Sequence changes in a helical minibinder against a bacterial DUF5619 protein

The target is a DUF5619 domain-containing protein from Bacteria.

Target sequence: MKEIEIHTESAPDDYHAAQQIADEIAEKELGEFMLLSWYDKDRDFEAPQHSSECHLDSAIPGYVDYGHNHGAILKIDIDYGRFVYFYRGLDDTQDNEHIFDI

Starting binder sequence: DLKKKAKKIIKIMKLIAKELFKKAKSSKEKEIAKEFLDQINEFESFIDDIDDGDEDDKKAFEIFFKYIKRNFIRLLKFFIKIRSQ

This is the structural model for those sequences.
Amino acid sequence: MKEIEIHTESAPDDYHAAQQIADEIAEKELGEFMLLSWYDKDRDFEAPQHSSECHLDSAIPGYVDYGHNHGAILKIDIDYGRFVYFYRGLDDTQDNEHIFDI
Amino acid sequence: DLKKKAKKIIKIMKLIAKELFKKAKSSKEKEIAKEFLDQINEFESFIDDIDDGDEDDKKAFEIFFKYIKRNFIRLLKFFIKIRSQ
Repeated sequence: MKEIEIHTESAPDDYHAAQQIADEIAEKELGEFMLLSWYDKDRDFEAPQHSSECHLDSAIPGYVDYGHNHGAILKIDIDYGRFVYFYRGLDDTQDNEHIFDI
Repeated sequence: DLKKKAKKIIKIMKLIAKELFKKAKSSKEKEIAKEFLDQINEFESFIDDIDDGDEDDKKAFEIFFKYIKRNFIRLLKFFIKIRSQ
């Protein structure tokens, strides 16, 4: 999975502005993509919601776990975890059909 | 009613995504349709848990709903592209 950290000179007003930055990068990296999960630190809001099984003593946040389990290939971190986005590709330029047939 | 309108729209999106999953011809097509269905199921649970009178819940709802709608459009674009072959 590729991880990109963005440090803005002028902080985005909110998650909408940050998402526009992340989406532009995701389009450049992946072509067609789908947003899998994300986190907004300002609101302490994650999507989709963490599915707590009980005392999950894991240090892994729910949105991170969701991204990993659902095929995320790109993580974009804006301003030191203030806004974090996980994407999967829809336009696969690395076709696994030809890995090898021997 | 915010919840009521959202549930109507979600029901339509869910029906379309289920049909796309059913007609999927590859594992990638099934995975993408399944991913959207997983997200919409999470959003349905979220709708049932929120309070329409709570401003924080309303804001979280608007954020989550916007992402569901955007992913639905990307799902449709994906299937249109592969079917327009």

All structures and binding effects described here are computed, and none has been measured.

Variant 1. E35S/D38M is predicted to diminish binding relative to the starting design, which serves as the first baseline. In the second helix of the binder, E35 lies against target M34, L36, Y66 and H70 and hydrogen-bonds to Y66 and H70, while binder D38 also rests against that histidine. The variant cannot be placed on the target with confidence, so its contacts are unknown. Serine is probably too short to replace the glutamate, but the methionine may also contribute. The baseline is kept.

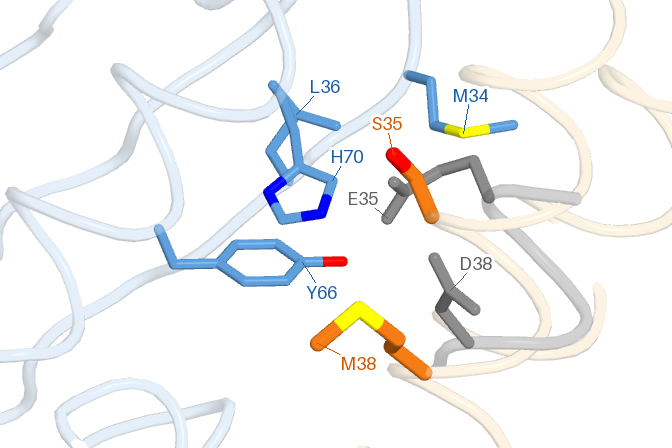
E35S/D38M near target M34, L36, Y66 and H70, with old side chains in gray, new ones in orange and target residues in blue. Here and below, any dashes link polar atoms that lie close in one sampled model; the text goes by what most predictions agree on, which may be fewer bonds.

Variant 2. With Q39S/F78W, computed binding is about the same. Binder Q39, in the second helix, gives up a hydrogen bond to the backbone of target L35, and the serine only grazes target Y66. In the third helix, F78 rests against target L90. The larger tryptophan also reaches target E32 and D91, and hydrogen-bonds to D91 and the L90 backbone. Elsewhere, binder Y67 leaves target Y15 and binder K59 leaves target R43. Gains and losses may cancel, and neither change is retained.

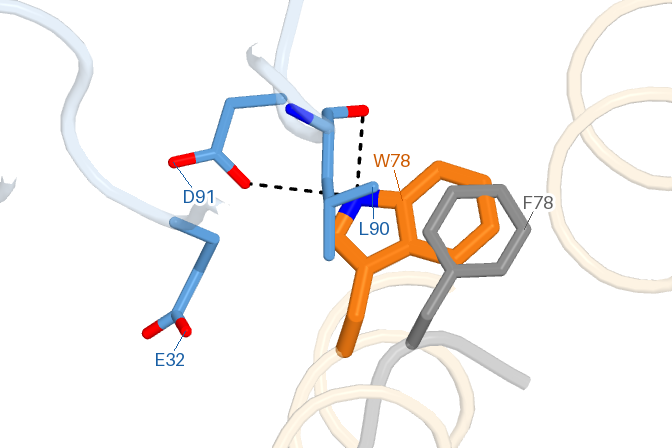
F78W with target E32, L90 and D91.

Variant 3. F78L alone has no appreciable predicted effect. The leucine makes only faint contact with target L90, and binder F64 loses touch with target A47. Since neither the larger nor the smaller side chain shifts the result, position 78 appears tolerant, at least among hydrophobic residues. Phenylalanine stays.

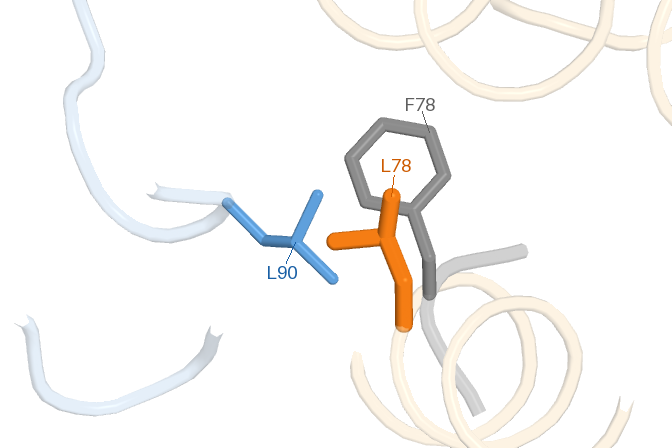
F78L beside target L90.

Variant 4. D38L performs on a par with the baseline in silico. The aspartate lies against target H70, whereas the leucine merely brushes H70 and Y66. The charge at binder position 38 therefore seems dispensable, which casts more suspicion on E35S in variant 1, although leucine is not a direct test of methionine. The change is not adopted.

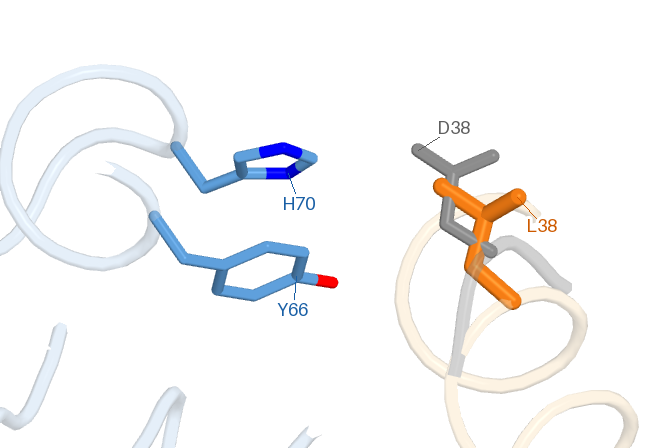
D38L near target Y66 and H70.

Variant 5. Computed binding goes up with I63A. This position in the binder's third helix faces the aromatic rings of target Y15 and W38, and alanine still touches both. The contacts that shift belong to binder Y67, one turn along, which leaves target Y15 and Q19, giving up a hydrogen bond to Q19 and forming one to the backbone of target L36. A plausible reading is that the branched isoleucine crowds this spot and a methyl group lets the helix settle more comfortably. This variant becomes the baseline.

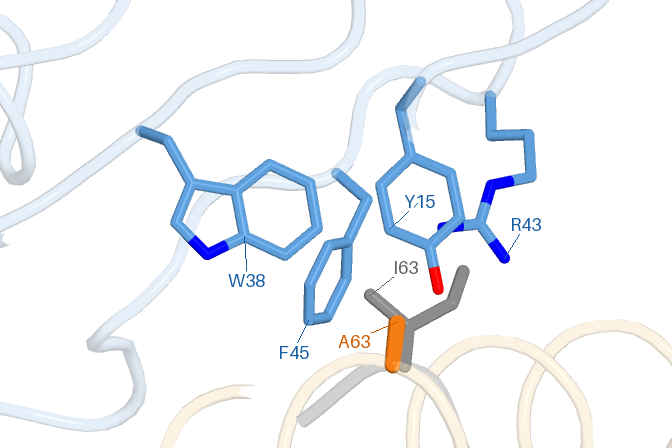
I63A with target Y15, W38, R43 and F45.

Variant 6. Q39L/E42D/L75Y is expected to be a weaker binder than the new baseline. Binder Q39 now only skims target M34, L35, L36 and Y66, and the leucine lies against target P48 instead. The shorter acid at binder position 42 keeps contact with P48 and adds target H50, while position 75 in the third helix hardly meets target M34 as either leucine or tyrosine. Despite some new contacts elsewhere, binder E35 loses its contact with target L36 and its hydrogen bond to target Y66. That disturbance may explain the result, but it cannot be traced to a single change. All three are discarded.

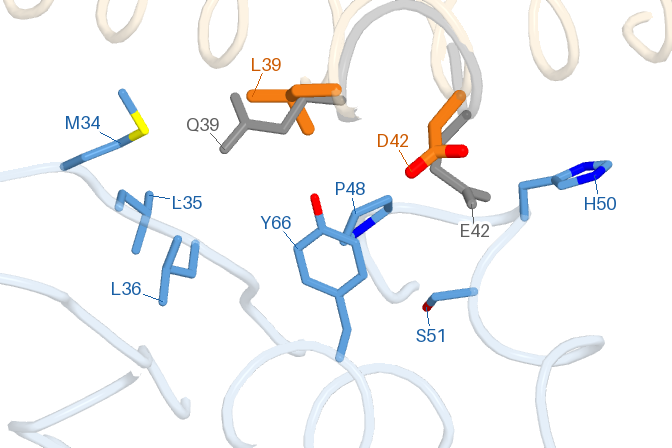
E42D and Q39L among target M34, L35, L36, P48, H50 and Y66.

Variant 7. For I32L/E35Q, the predicted effect is negative. Leucine at position 32 of the binder's second helix keeps the isoleucine's contact with target L90 and adds target R88. The glutamine leaves target L36 and Y66, and hydrogen-bonds to R88 and the backbone of H70 in place of the Y66 and H70 side chains. Binder D38 also loses target H70, and binder K28 comes close to the like charge of R88. Glutamine matches glutamate in length, so the neutral amide may be a poorer partner for the tyrosine and histidine, though I32L could share the blame. The baseline stands.

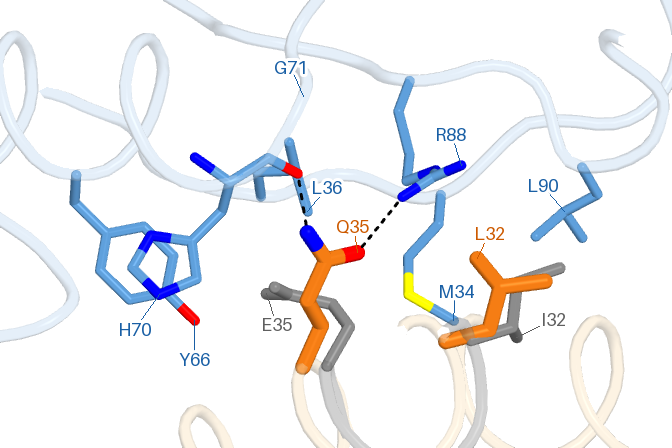
E35Q and I32L with target M34, L36, Y66, H70, R88 and L90.

Variant 8. F64V leaves computed binding essentially unchanged. In the binder's third helix, the phenylalanine touches target P48, whereas the valine sits against target W38 and F45. Binder A63 loses contact with W38, and binder K66 loses a hydrogen bond to target H16. This nonpolar patch seems able to accept a smaller hydrophobic side chain in a different arrangement. With nothing gained, F64 remains.

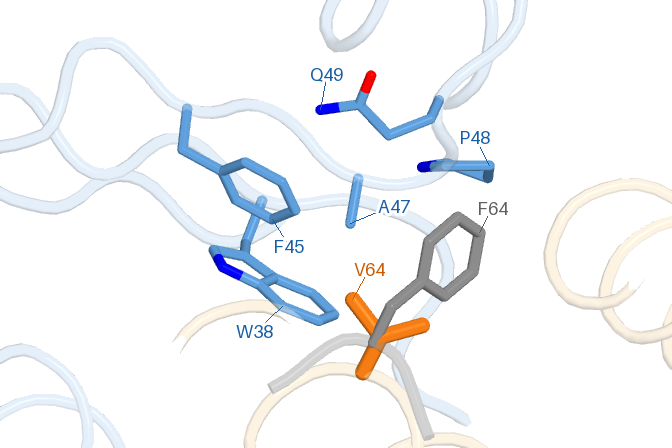
F64V with target W38, F45, A47 and P48.

Variant 9. Q39V/E42Y/A63F underperforms in silico. The valine only grazes target Y66, but both aromatic residues broaden their contacts: binder Y42 adds target S51 and Y66 to P48, and binder F63 adds target H16 and Q19 to Y15 and W38. Meanwhile, binder K66 loses its hydrogen bond to target H16, and binder R74 replaces K77 as the salt-bridge partner of target E32. Touching more of the target is evidently not sufficient. Crowding at position 63 would agree with variant 5, although that change is not isolated here. The variant is set aside.

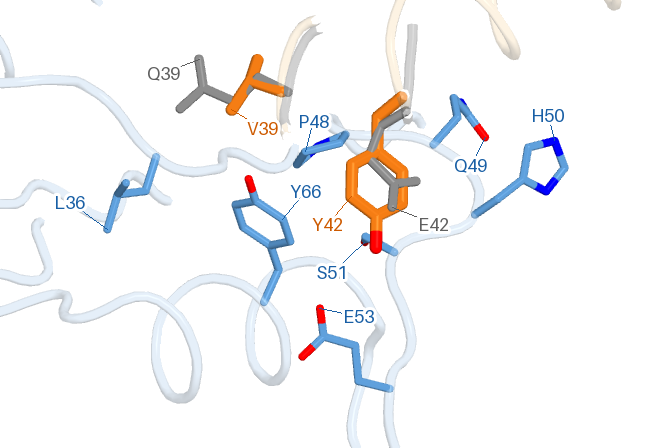
E42Y and Q39V near target L36, P48, S51 and Y66.

Variant 10. Computed binding goes down with I32F/Q39N. The phenylalanine spreads across target R88, G89 and L90, where isoleucine meets only L90, and the asparagine stays as loosely engaged as the glutamine it replaces. Binder E35 no longer lies against target Y66, and the links from binder K66 to target H16 and from binder K77 to target E32 disappear. The ring may nudge the second helix out of position, but the two changes cannot be separated. Neither is kept.

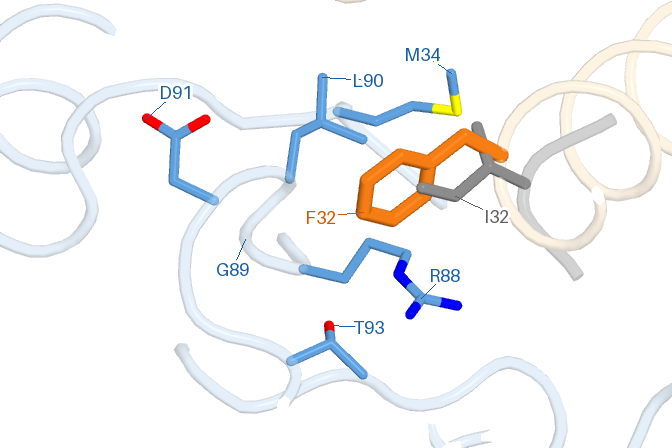
I32F with target R88, G89 and L90.

Variant 11. A60D is predicted to boost binding. Alanine at this position, early in the binder's third helix, touches target F45. Aspartate preserves that contact and forms a salt bridge with target R43, and the backbone of binder D56 gains a hydrogen bond to the same arginine. The benefit probably comes from giving this positive group a negative partner without sacrificing the contact with F45. A60D joins I63A in the baseline.

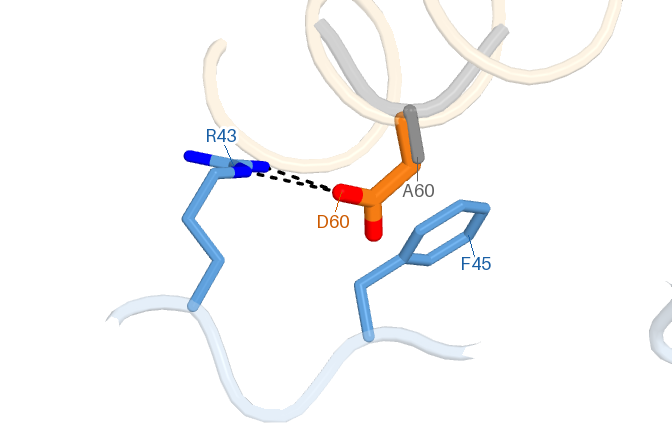
A60D with target R43 and F45.

Variant 12. The predicted effect of E31N/E35Q is negative. Both changes remove a negative charge from the binder's second helix. At position 31, a salt bridge with target R88 becomes a neutral hydrogen bond. Glutamine at position 35 retains contact with target L36 but again abandons Y66, bonding to R88 and the H70 backbone. E35Q has now accompanied a decline with two different partner changes, which makes it the likelier cause without proving it. Both glutamates stay for the next variant.

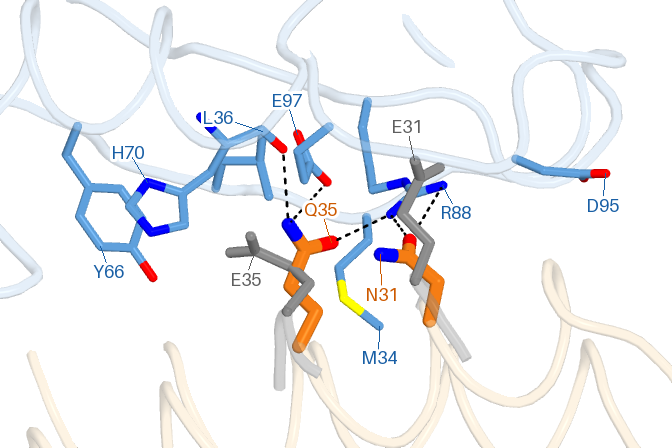
E35Q and E31N with target L36, Y66, H70 and R88.

Variant 13. D60Y is expected to be a weaker binder. The tyrosine lies against target R43 and F45, but the salt bridge is gone, as is the hydrogen bond from the binder D56 backbone to R43. Alanine, aspartate and tyrosine all reach F45, so the advantage of aspartate most likely lies in its charge. D60 is retained.

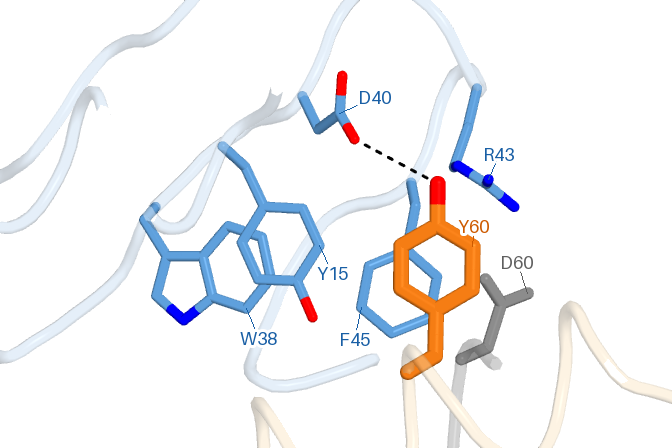
D60Y with target Y15, W38, R43 and F45.

Variant 14. E31S/D56R outperforms the baseline in silico. Serine trades the salt bridge with target R88 for a hydrogen bond. At position 56, in the binder's third helix, arginine keeps the backbone hydrogen bond to target R43 and uses its long side chain to bond to that residue's backbone as well. Binder K59 also stops pressing against the like-charged R43. The added backbone bond may be responsible, but neither change is tested alone. The salt bridge at position 31 does seem expendable, which further implicates E35Q in variant 12. Both changes enter the baseline.

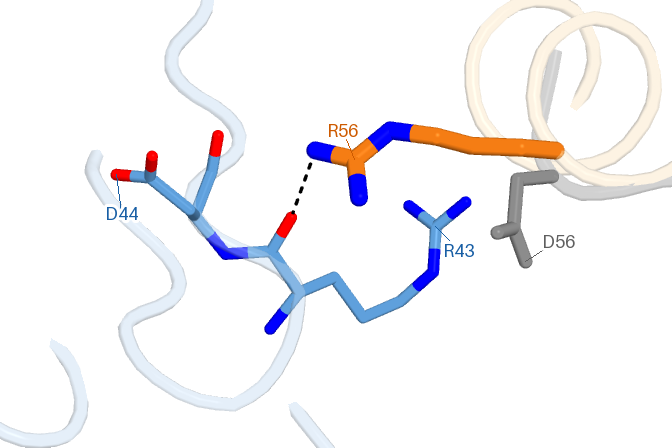
D56R with target R43 and D44.

Variant 15. With N71A, computed binding goes down sharply. From the binder's third helix, N71 lies against target M34 and hydrogen-bonds to the backbone of L35, in a target strand. Alanine makes no lasting contact. Binder Q39 picks up a bond to the L35 backbone and binder E35 touches M34, but binder E42 loses target H50 and the backbone of binder R56 releases target R43. The asparagine amide probably anchors the helix to the strand in a way that these substitute contacts cannot. N71 stays.

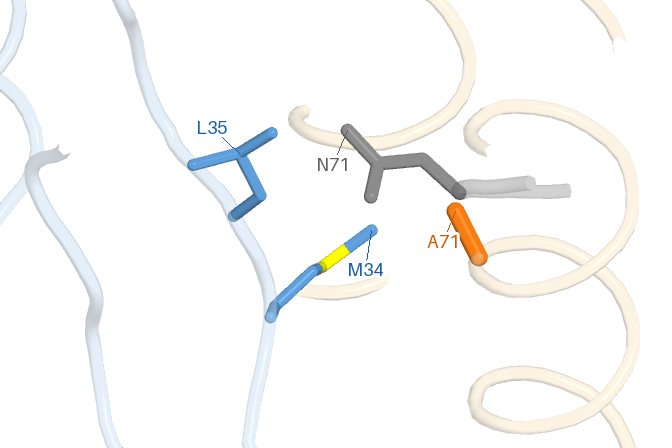
N71A beside target M34 and L35.

Variant 16. E35D is predicted to diminish binding greatly. Aspartate keeps the negative charge and the hydrogen bond to target H70, and even forms a salt bridge with target R88, but it no longer reaches target L36 or Y66. Because this is a single change, it shows that the loss of one methylene group is enough to cause a large predicted decline. Together with the serine and glutamine variants, it suggests that the site needs both the length and the carboxylate of glutamate. The baseline keeps E35.

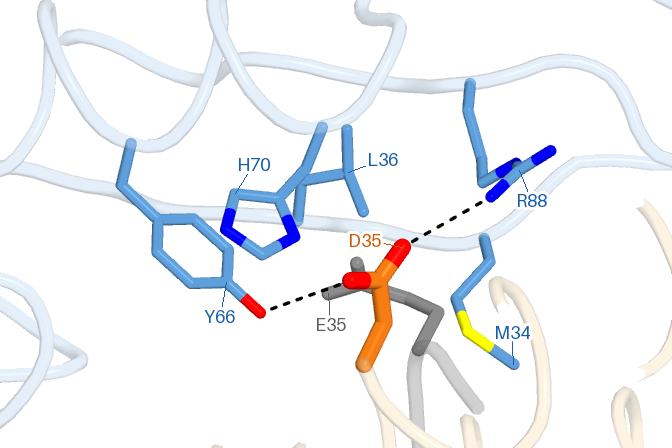
E35D with target M34, L36, Y66, H70 and R88.

Variant 17. For K28N/Y67S/R70K, the predicted effect is positive. In the binder's second helix, asparagine keeps the lysine's hydrogen bond to the backbone of target L90 and adds one to target R88, while removing a positive charge from that arginine's neighborhood. In the third helix, Y67 lies against target L35, L36, W38, A47 and P48 and bonds to the L36 backbone, whereas serine only brushes Y15, L35 and W38. Binder K70 preserves the salt bridge with target D23 but drops the contact with Q19. Binder Q39 takes over the bond to the L36 backbone, binder E35 gains target M34, and binder E42 moves from target H50 to Y66. Removing the bulky ring may let the second helix seat better, though no one change can be credited. All three are carried forward.

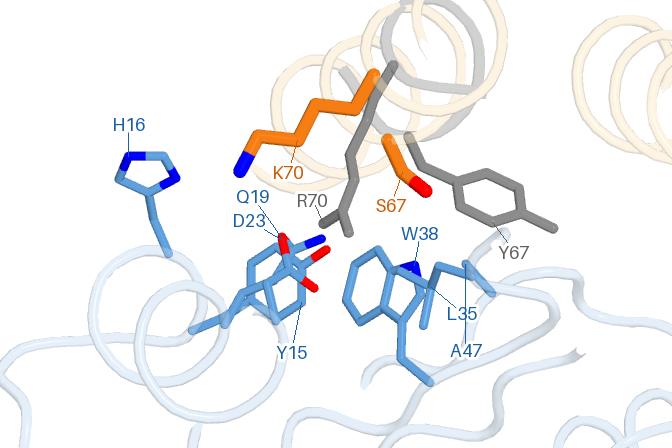
Y67S and R70K with target Y15, Q19, D23, L35, W38 and A47.

The best design overall is variant 17, which differs from the start by K28N/E31S/D56R/A60D/I63A/Y67S/R70K. It is expected to be a much stronger binder than the starting design, and its interface is modelled with confidence.

Final binder sequence: DLKKKAKKIIKIMKLIAKELFKKAKSSNEKSIAKEFLDQINEFESFIDDIDDGDERDKKDFEAFFKSIKKNFIRLLKFFIKIRSQ

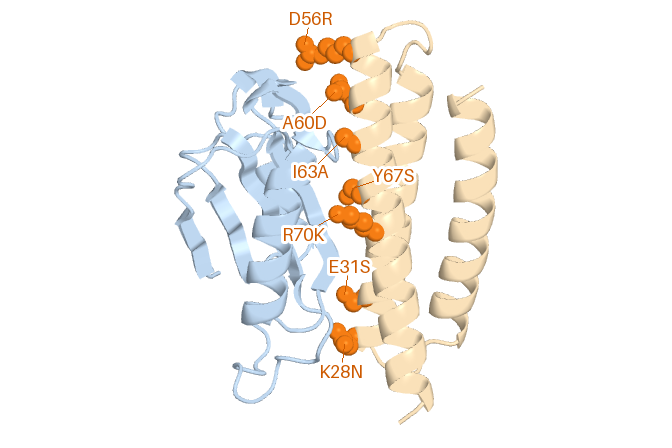
The final complex, with the target in pale blue, the binder in pale orange and the side chains that differ from the start as orange spheres.

The predictions favor a binder that holds the target strand around M34 to L36 with precisely fitted polar side chains. Binder position 35 calls for glutamate, which spans target M34 and L36 and bonds to Y66 and H70. Position 71 favors asparagine, which bonds to the target L35 backbone. Shortening either residue brings the largest predicted losses. Position 60 favors aspartate opposite target R43, and position 63 favors alanine against target Y15 and W38.

With less certainty, because they arrive in combination, the predictions also favor small neutral polar residues at binder positions 28 and 31 beside target R88, arginine at 56, serine at 67, and lysine at 70 facing target D23. Isoleucine at 32, against target L90, is best left in place, while positions 38, 64 and 78 tolerate the hydrophobic replacements that were tested singly. The changes to avoid are those that pull E35 away from target Y66, remove the amide at 71 or the acid at 60, or add aromatic bulk merely to touch more of the target.